A tyrosine stood near one end of a largely hydrophobic patch on GrpE, a co-chaperone, here from Erysipelotrichales. That patch was the site for a helical minibinder of 66 residues. Every structure described here was modelled, and each verdict came from a predicted interface score, with no affinity ever measured.

The target sequence was: MQDEKKIVKEENAVPEEAQEEAVPKESEADTEVTQEESAEAEKKPRKEKKLFKKDRTAELEAKIAELEQALADQKNAYYKAYADTENLKKRLHAEAETTRKYRIQSFALELLPILDALERALAVPSEDENIQNYVKGFEMIHDQLVGILEKEGVKEIDALNKPFDHNYHQALMQEPVEGVESGIVVEVLQKGYMLKDRVLRAALVKVSE

The binder started as: SDEEQLEAIFYELLDILRPTDNPEIKAIARRVMSFVLRLIEAAARERARRGGGGSSAAELRRLFRQ

A model of the two together, with the target as the first chain:
């Protein structure tokens, strides 16, 4: 757990510092005509000198702009790749969690009918002392199976003596019950279950009329 | 009756076992089926002691072994 968080944080934190050394920037030059014409008050070559300086200045300024654009492009490409990588990691993590959830859900849905059958078998009375150790053993197995389900976030819906709620319960029958308000679950005929916040199976119940 | 209820439970478990591919589910189902079968056998012995006839336990044991 902690190692995963540390790895994720490192990858999220990298980008800023790597930009600094793209360009040794000595060529500062300016596209403009240089203002050194005061030295040219001497000669006709002044025009060629001015033109030569202007050409050199313009060339250096164009190179600076080109390098600045390339730096910006490379920086943008880096940040895009970084963002794409972070988004991919989030998607891979989310897909892994979804896959795990489906595995847990699928296992629980296959186990619940077996658990129901075990519970019904345990409810059948037996007076044969020779099998009481087996009955006790399977009561323990039942409790272990319930514990495994609870560890994975699968819990029984607490329906008995609660108001009927069609989001969590399915009423198979209604019956007047003395001393009980209408619309109360008076018997759980088949247990319902939640996986965390979602209903895996509604409880099958008898409701007071 | 109790024996008939247990036999129904056994067949329900068999119907669960046949289509499942998950070996953990198969193992759990088979363990519960074995328990139910022992309960059926105990019920059959009790019925025989009272003079009752007939039991499906041997047939169910053969099905369990498949």
């Amino acid at each position: 757990m902690q190692d995963e968080k540390k790895i994720v944080k490192e990858e999220n934190a990298v980008p800023e510092e790597a930009q600094e050394e793209a360009v040794p920037k000595e060529s500062e030059a300016d596209t403009e005509v240089t203002q050194e014409e005061s030295a040219e008050a001497e000669k006709k070559p002044r025009k060629e000198k001015k033109l030569f300086k202007k050409d050199r200045t313009a060339e250096l300024e164009a190179k600076i702009a080109e390098l600045e654009q390339a730096l910006a492009d490379q920086k943008n490409a880096y940040y895009k790749a970084y963002a794409d990588t972070e988004n991919l990691k989030k998607r891979l993590h989310a897909e892994a969690e979804t896959t795990r959830k489906y595995r847990i859900q699928s296992f629980a849905l296959e186990l619940l009918p077996i658990l129901d059958a075990l519970e019904r078998a345990l409810a059948v009375p037996s007076e044969d002392e020779n099998i009481q150790n087996y009955v006790k053993g399977f009561e323990m197995i039942h409790d272990q199976l319930v514990g495994i389900l609870e560890k994975e976030g699968v819990k029984e819906i607490d329906a008995l003596n609660k108001p009927f709620d069609h989001n969590y319960h399915q009423a198979l029958m209604q019956e007047p019950v003395e001393g009980v308000e209408s619309g109360i679950v008076v018997e759980v005929l088949q247990k319902g279950y939640m996986l965390k916040d979602r209903v895996l199976r509604a409880a099958l119940v008898k409701v007071s009329e | 009756s109790d024996e008939e209820q247990l036999e129904a439970i056994f067949y329900e478990l068999l119907d669960i076992l046949r289509p499942t591919d998950n070996p953990e589910i198969k193992a759990i189902a088979r363990r519960v089926m074995s328990f139910v079968l022992r309960l059926i056998e105990a019920a059959a012995r009790e019925r025989a002691r009272r003079g009752g006839g007939g039991s499906s336990a041997a047939e169910l044991r053969r099905l369990f072994r498949q």

The binder laid its first two helices across the site, from the target's Phe107 to that tyrosine, Tyr134. Residues numbered above a hundred belonged to the target, and all swaps were in the binder. Each mutant was made from the working design, the best one so far, and compared with it.

The first swap was Pro19Arg, at the end of the first helix, where the proline had no steady contact with the target. The mutant ranked higher and became the working design. Arginine made no steady contact either, and the binder's Ala29 lost its contact with Ile114. The interface did not explain the gain, though removing proline may have eased the helix's last turn.

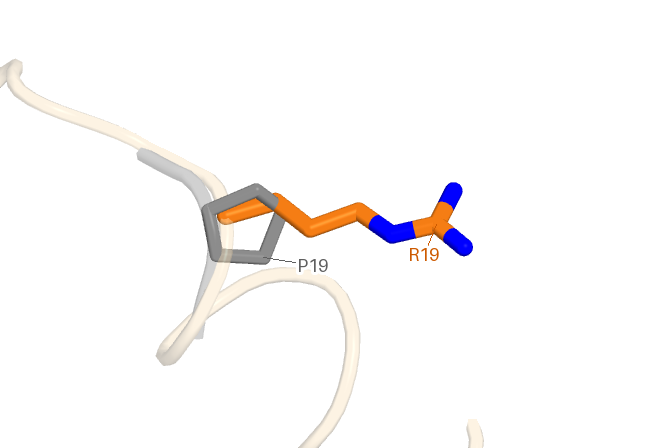
Pro19Arg, with no target residue near enough to draw; close-ups show the old side chain in gray, the new one in orange and target residues in blue. Each close-up shows one of several predicted models, with close polar atoms joined by dashes; the discussion ignores those that don't recur across predictions.

Leu13Phe changed a first-helix leucine that rested on the target's Ile114 and Ala117. It scored far below the working design. No reliable pose emerged, so crowding of that spot by the rigid ring was only a plausible guess.

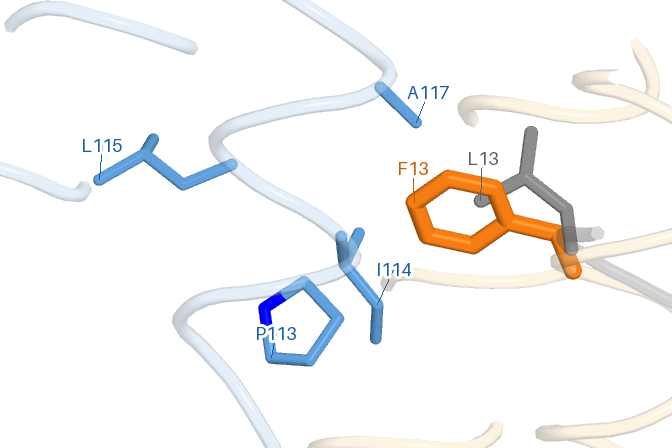
Leu13Phe, overlaid on the earlier pose, with the target's Pro113, Ile114, Leu115 and Ala117.

Two turns earlier in that helix came Leu6Met, where leucine lay against the target's Ala121 and Val124. This swap was predicted to be very harmful. The model could not place the binder with confidence. Methionine is also hydrophobic, but its flexible chain may have filled the space less well than branched leucine.

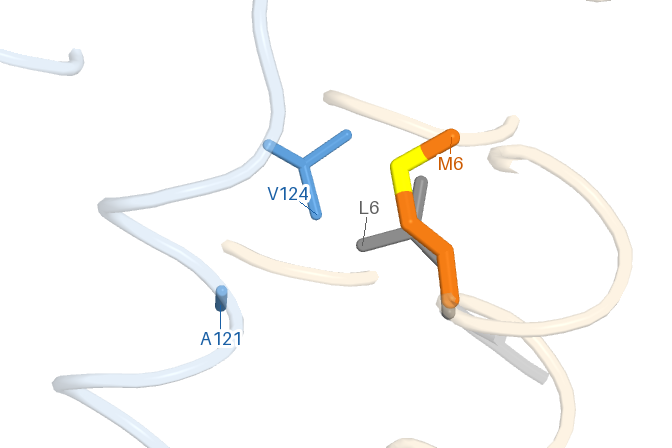
Leu6Met beside the target's Ala121 and Val124.

In the second helix, Phe35Ile replaced a ring nestled among the target's Leu118, Ala121, Leu122, Tyr134, Val135 and Phe138. The mutant ranked far lower. Its pose was uncertain, and the shorter isoleucine probably could not span that hydrophobic pocket.

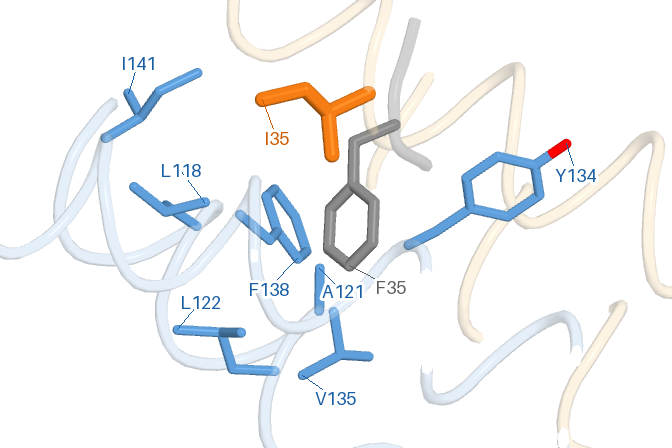
Phe35Ile among the target's Leu118, Ala121, Leu122, Tyr134, Val135 and Phe138.

Ile28Leu, also in the second helix, moved just one methyl group in a side chain touching the target's Leu111 and Leu145. By the score, the result was greatly inferior. The binder took a different pose, with Leu28 against Ala117, Leu118 and Phe138. Isoleucine's shape may have helped hold the helix in register.

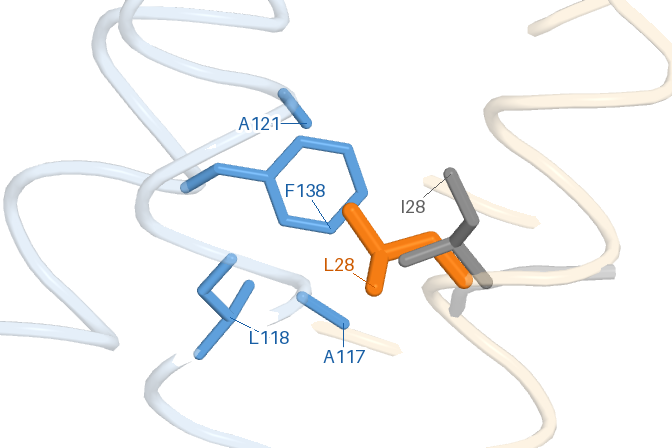
Ile28Leu with the target's Ala117, Leu118, Ala121 and Phe138.

Phe35Lys returned to the ring that lay between the target's Leu118, Leu122 and Phe138. This mutant was expected to be a much weaker binder. No dependable pose was found. Lysine presumably gave up the ring's broad surface while bringing a charge into oily surroundings.

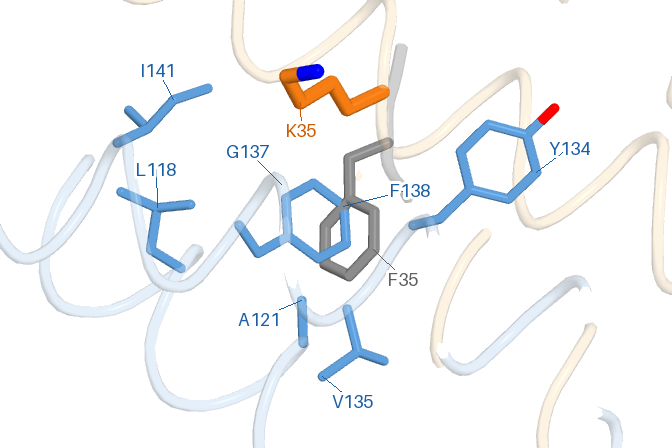
Phe35Lys near the target's Leu118, Ala121, Tyr134, Val135 and Phe138.

One turn away, Val32Tyr enlarged a residue seated on the target's Ile114 and Leu118. It scored far below the working design. Tyrosine kept those partners and reached Phe138, but the pose shifted, Phe35 left Ala121, and the binder's Arg38 lost its hydrogen bond to Tyr134. In this setting, making room for the ring seemed to disturb its neighbors.

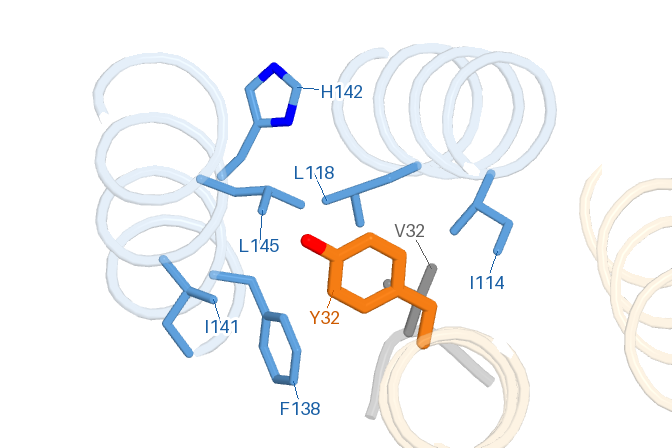
Val32Tyr with the target's Ile114, Leu118, Phe138, His142 and Leu145.

Back in the first helix, Ile16Leu altered a side chain that leaned on the target's Pro113 and Ile114. The swap was predicted to be helpful and was carried forward. Leucine touched only Pro113 in this model, so added contact was not the explanation. Its greater preference for helices might have contributed.

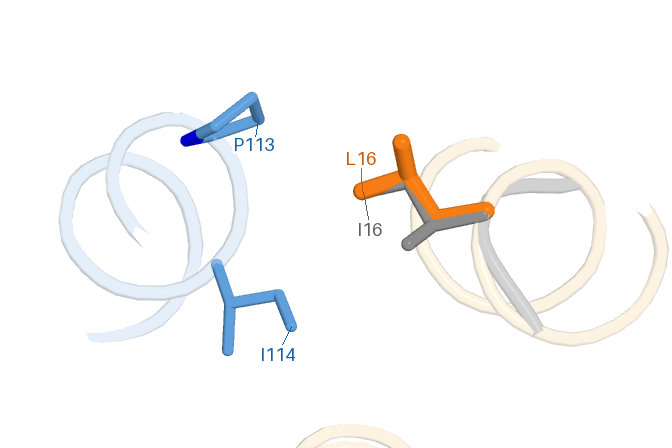
Ile16Leu beside the target's Pro113 and Ile114.

Arg38Tyr changed the second-helix arginine that both lay against the target's Tyr134 and hydrogen-bonded to it. The mutant ranked about level and was not kept. The new ring met Ile131 and Tyr134 without the hydrogen bond. The binder's Arg45 lost its salt bridge to Asp128, while its Glu46 no longer sat near the like-charged Glu127. These changes may have cancelled, and the hydrogen bond looked replaceable.

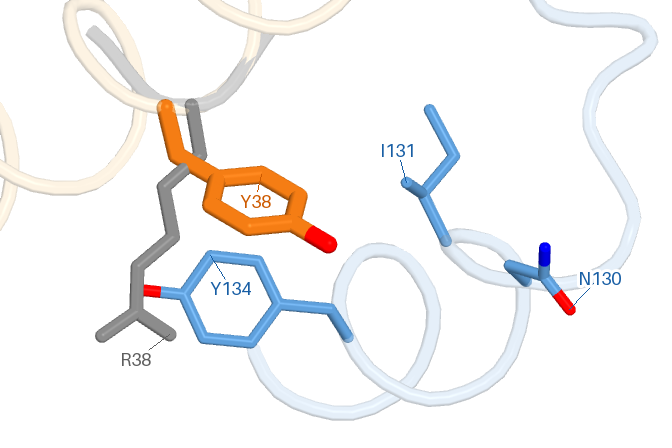
Arg38Tyr with the target's Asn130, Ile131 and Tyr134.

Val32Tyr and Arg38His then came together, replacing the valine on the target's Ile114 and Leu118 and the arginine on Tyr134. The pair was predicted to be harmless but no improvement, so the working design stayed. Tyr32 kept the valine's partners, reached Phe138 and now hydrogen-bonded to His142, while His38 rested on Tyr134. Elsewhere some packing was gained and some lost, and the Arg45 salt bridge went. The new hydrogen bond may have helped accommodate tyrosine, but positions 16 and 38 both differed from its earlier test, so neither could be credited.

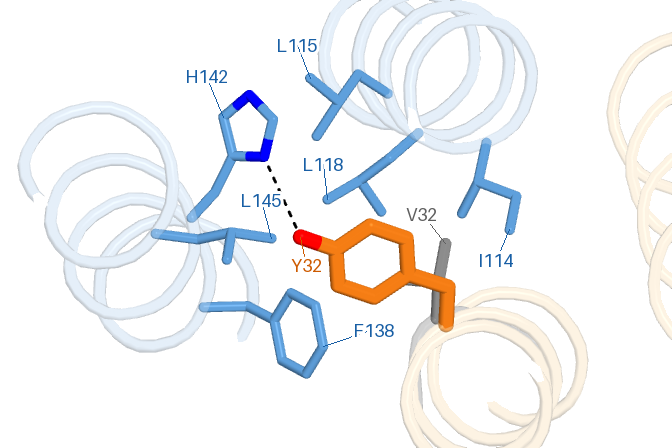
Val32Tyr, from the mutant also carrying Arg38His, with the target's Ile114, Leu118, Phe138 and His142.

Arg38Pro again removed the arginine's packing and hydrogen bond at the target's Tyr134. This mutant was far inferior by the score. It had no trustworthy pose. Since tyrosine had managed without that bond, the likelier cause was proline's disruption of the helical backbone.

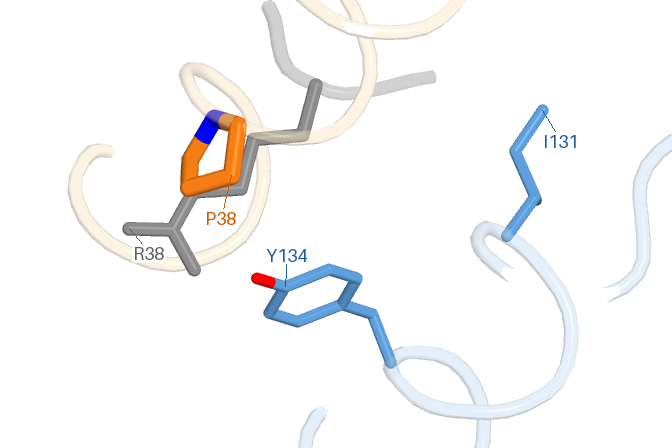
Arg38Pro near the target's Ile131 and Tyr134.

Val32Thr and Arg38Lys changed the residues facing the target's Ile114 and Leu118 and its Tyr134, respectively. Together they ranked lower. Threonine held on to Leu118 but not Ile114, and lysine lay on Tyr134 without a hydrogen bond. A hydroxyl on the hydrophobic face may have been costly, although neither swap was tested alone.

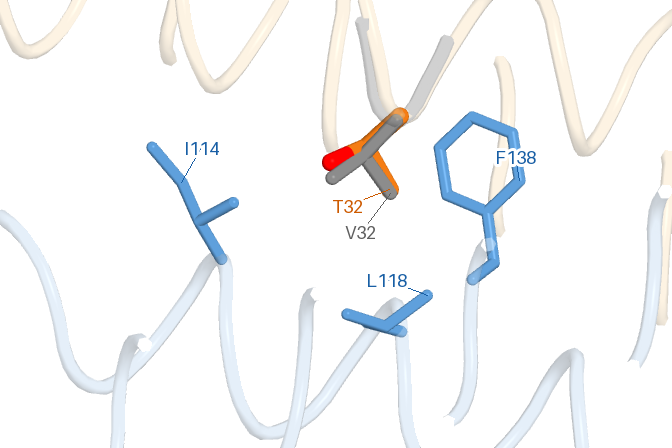
Val32Thr, from the mutant also carrying Arg38Lys, with the target's Ile114, Leu118 and Phe138.

Glu24Ile and Arg38Met lay well apart on the second helix, where the glutamate only grazed the target's Phe107 and the arginine was bonded to Tyr134. This mutant scored above the working design and replaced it. Ile24 settled against Phe107, and Met38 against Tyr134. The binder's Arg31 also reached Phe138, while Ile28 left Leu145. Each swap put a nonpolar side chain beside an aromatic ring, a likely benefit, but the credit belonged to the pair.

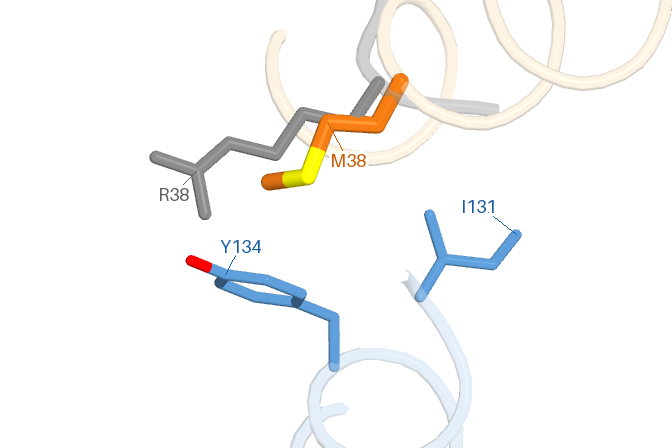
Arg38Met, from the mutant also carrying Glu24Ile, with the target's Ile131 and Tyr134.

Asp2Asn and Glu59Ser each removed a negative charge, one from a first-helix residue touching the target's Val124, the other from a third-helix residue with no lasting target contact. The ranking was essentially unchanged, and neither was kept. Asn2 still met Val124 and Ser59 stayed clear of the target, though Phe35 lost touch with Ala121. Neither charge appeared important.

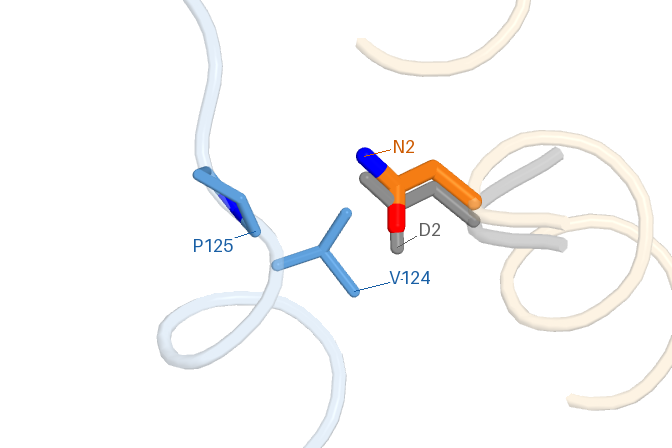
Asp2Asn, from the mutant also carrying Glu59Ser, with the target's Val124 and Pro125.

Phe35Val shrank the side chain that touched the target's Leu118, Ala121, Leu122, Val135 and Phe138. The mutant was expected to be a far weaker binder. Valine reached only Phe138. The binder also lost Arg31's contact and Arg45's salt bridge, and its Glu46 came close to the like-charged Asp128. An underfilled pocket was the likely origin.

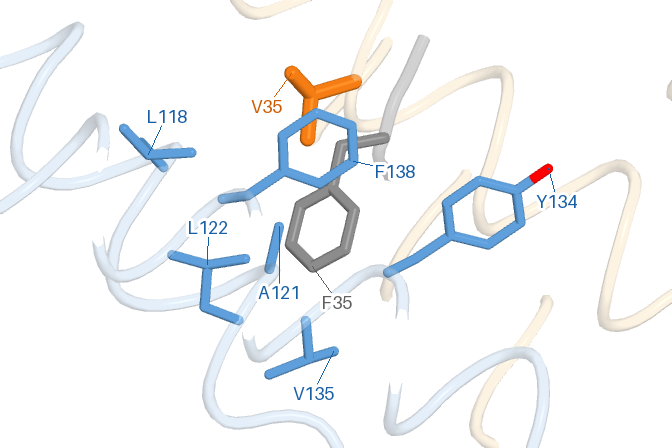
Phe35Val among the target's Leu118, Ala121, Leu122, Tyr134, Val135 and Phe138.

Glu59Ser was also made alone, at that third-helix position away from the interface. It scored about the same and was set aside. Serine again made no steady contact. Arg31 slipped off the target's Phe138, which suggested that this contact mattered little.

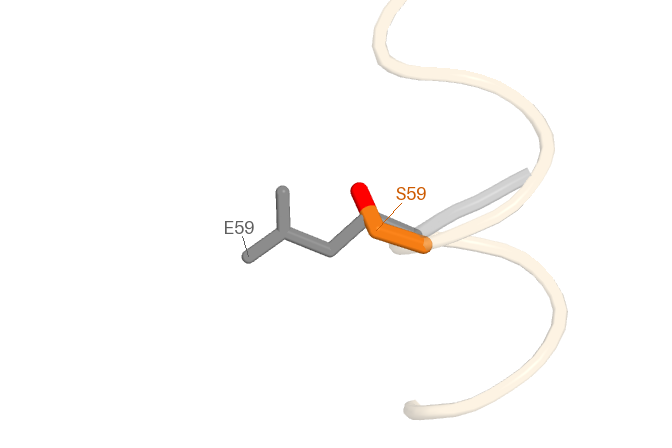
Glu59Ser, with no target residue close enough to be drawn.

Val32Ala and Phe35Tyr changed the valine on the target's Ile114 and Leu118 and the ring in the adjoining pocket. The combination was predicted to be severely harmful. Alanine merely brushed Ile114, and tyrosine kept Leu122, Val135 and Phe138 but lost Leu118 and Ala121. Ile28 regained Leu145, while Arg31 left Phe138. Neither new residue covered Leu118, which probably hurt, though the blame could not be divided.

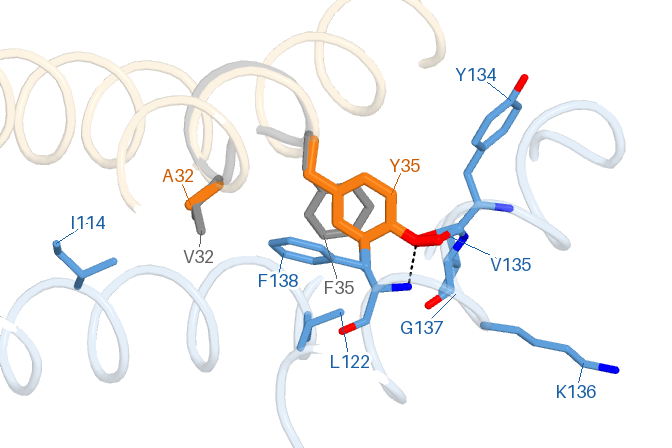
Val32Ala and Phe35Tyr with the target's Ile114, Leu122, Tyr134, Val135 and Phe138.

The best design overall therefore carried Ile16Leu, Pro19Arg, Glu24Ile and Arg38Met. It ranked far higher than the start, and its interface was predicted with confidence.

Its sequence was: SDEEQLEAIFYELLDLLRRTDNPIIKAIARRVMSFVLMLIEAAARERARRGGGGSSAAELRRLFRQ

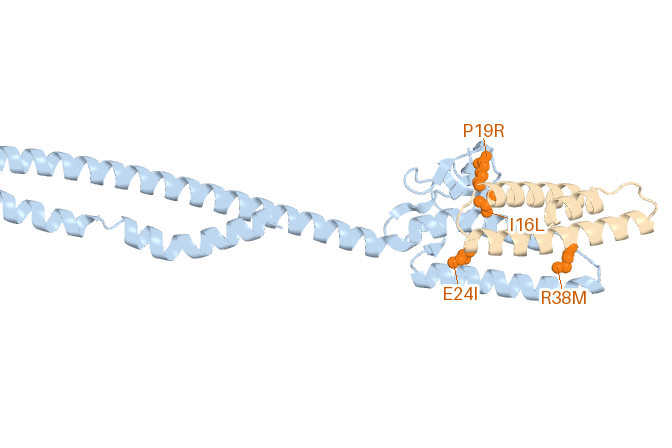
The final complex, with the target in pale blue, the binder in pale orange and the side chains that differ from the start as orange spheres.

What the predictions favored on this target was a closely fitted hydrophobic face. At its center was the binder's Phe35, in the pocket formed by the target's Leu118, Ala121, Leu122, Val135 and Phe138. Around it they favored Leu6 on Ala121 and Val124, Leu13 on Ile114 and Ala117, Ile28 on Leu111 and Ile114, and Val32 on Ile114 and Leu118, with tyrosine tolerated at 32 in only one setting.

Toward the edges they preferred leucine at binder position 16, arginine over proline at 19, and the nonpolar pair Ile24 and Met38 against the target's Phe107 and Tyr134. The binder's Glu12, Thr20 and Arg45 supplied polar links to Arg120, Glu110 and Asp128, but were never swapped, so their worth remained uncertain. The changes to avoid, by these predictions, were a smaller or charged residue at 35, proline at 38, and even seemingly mild hydrophobic swaps at 6, 13 and 28.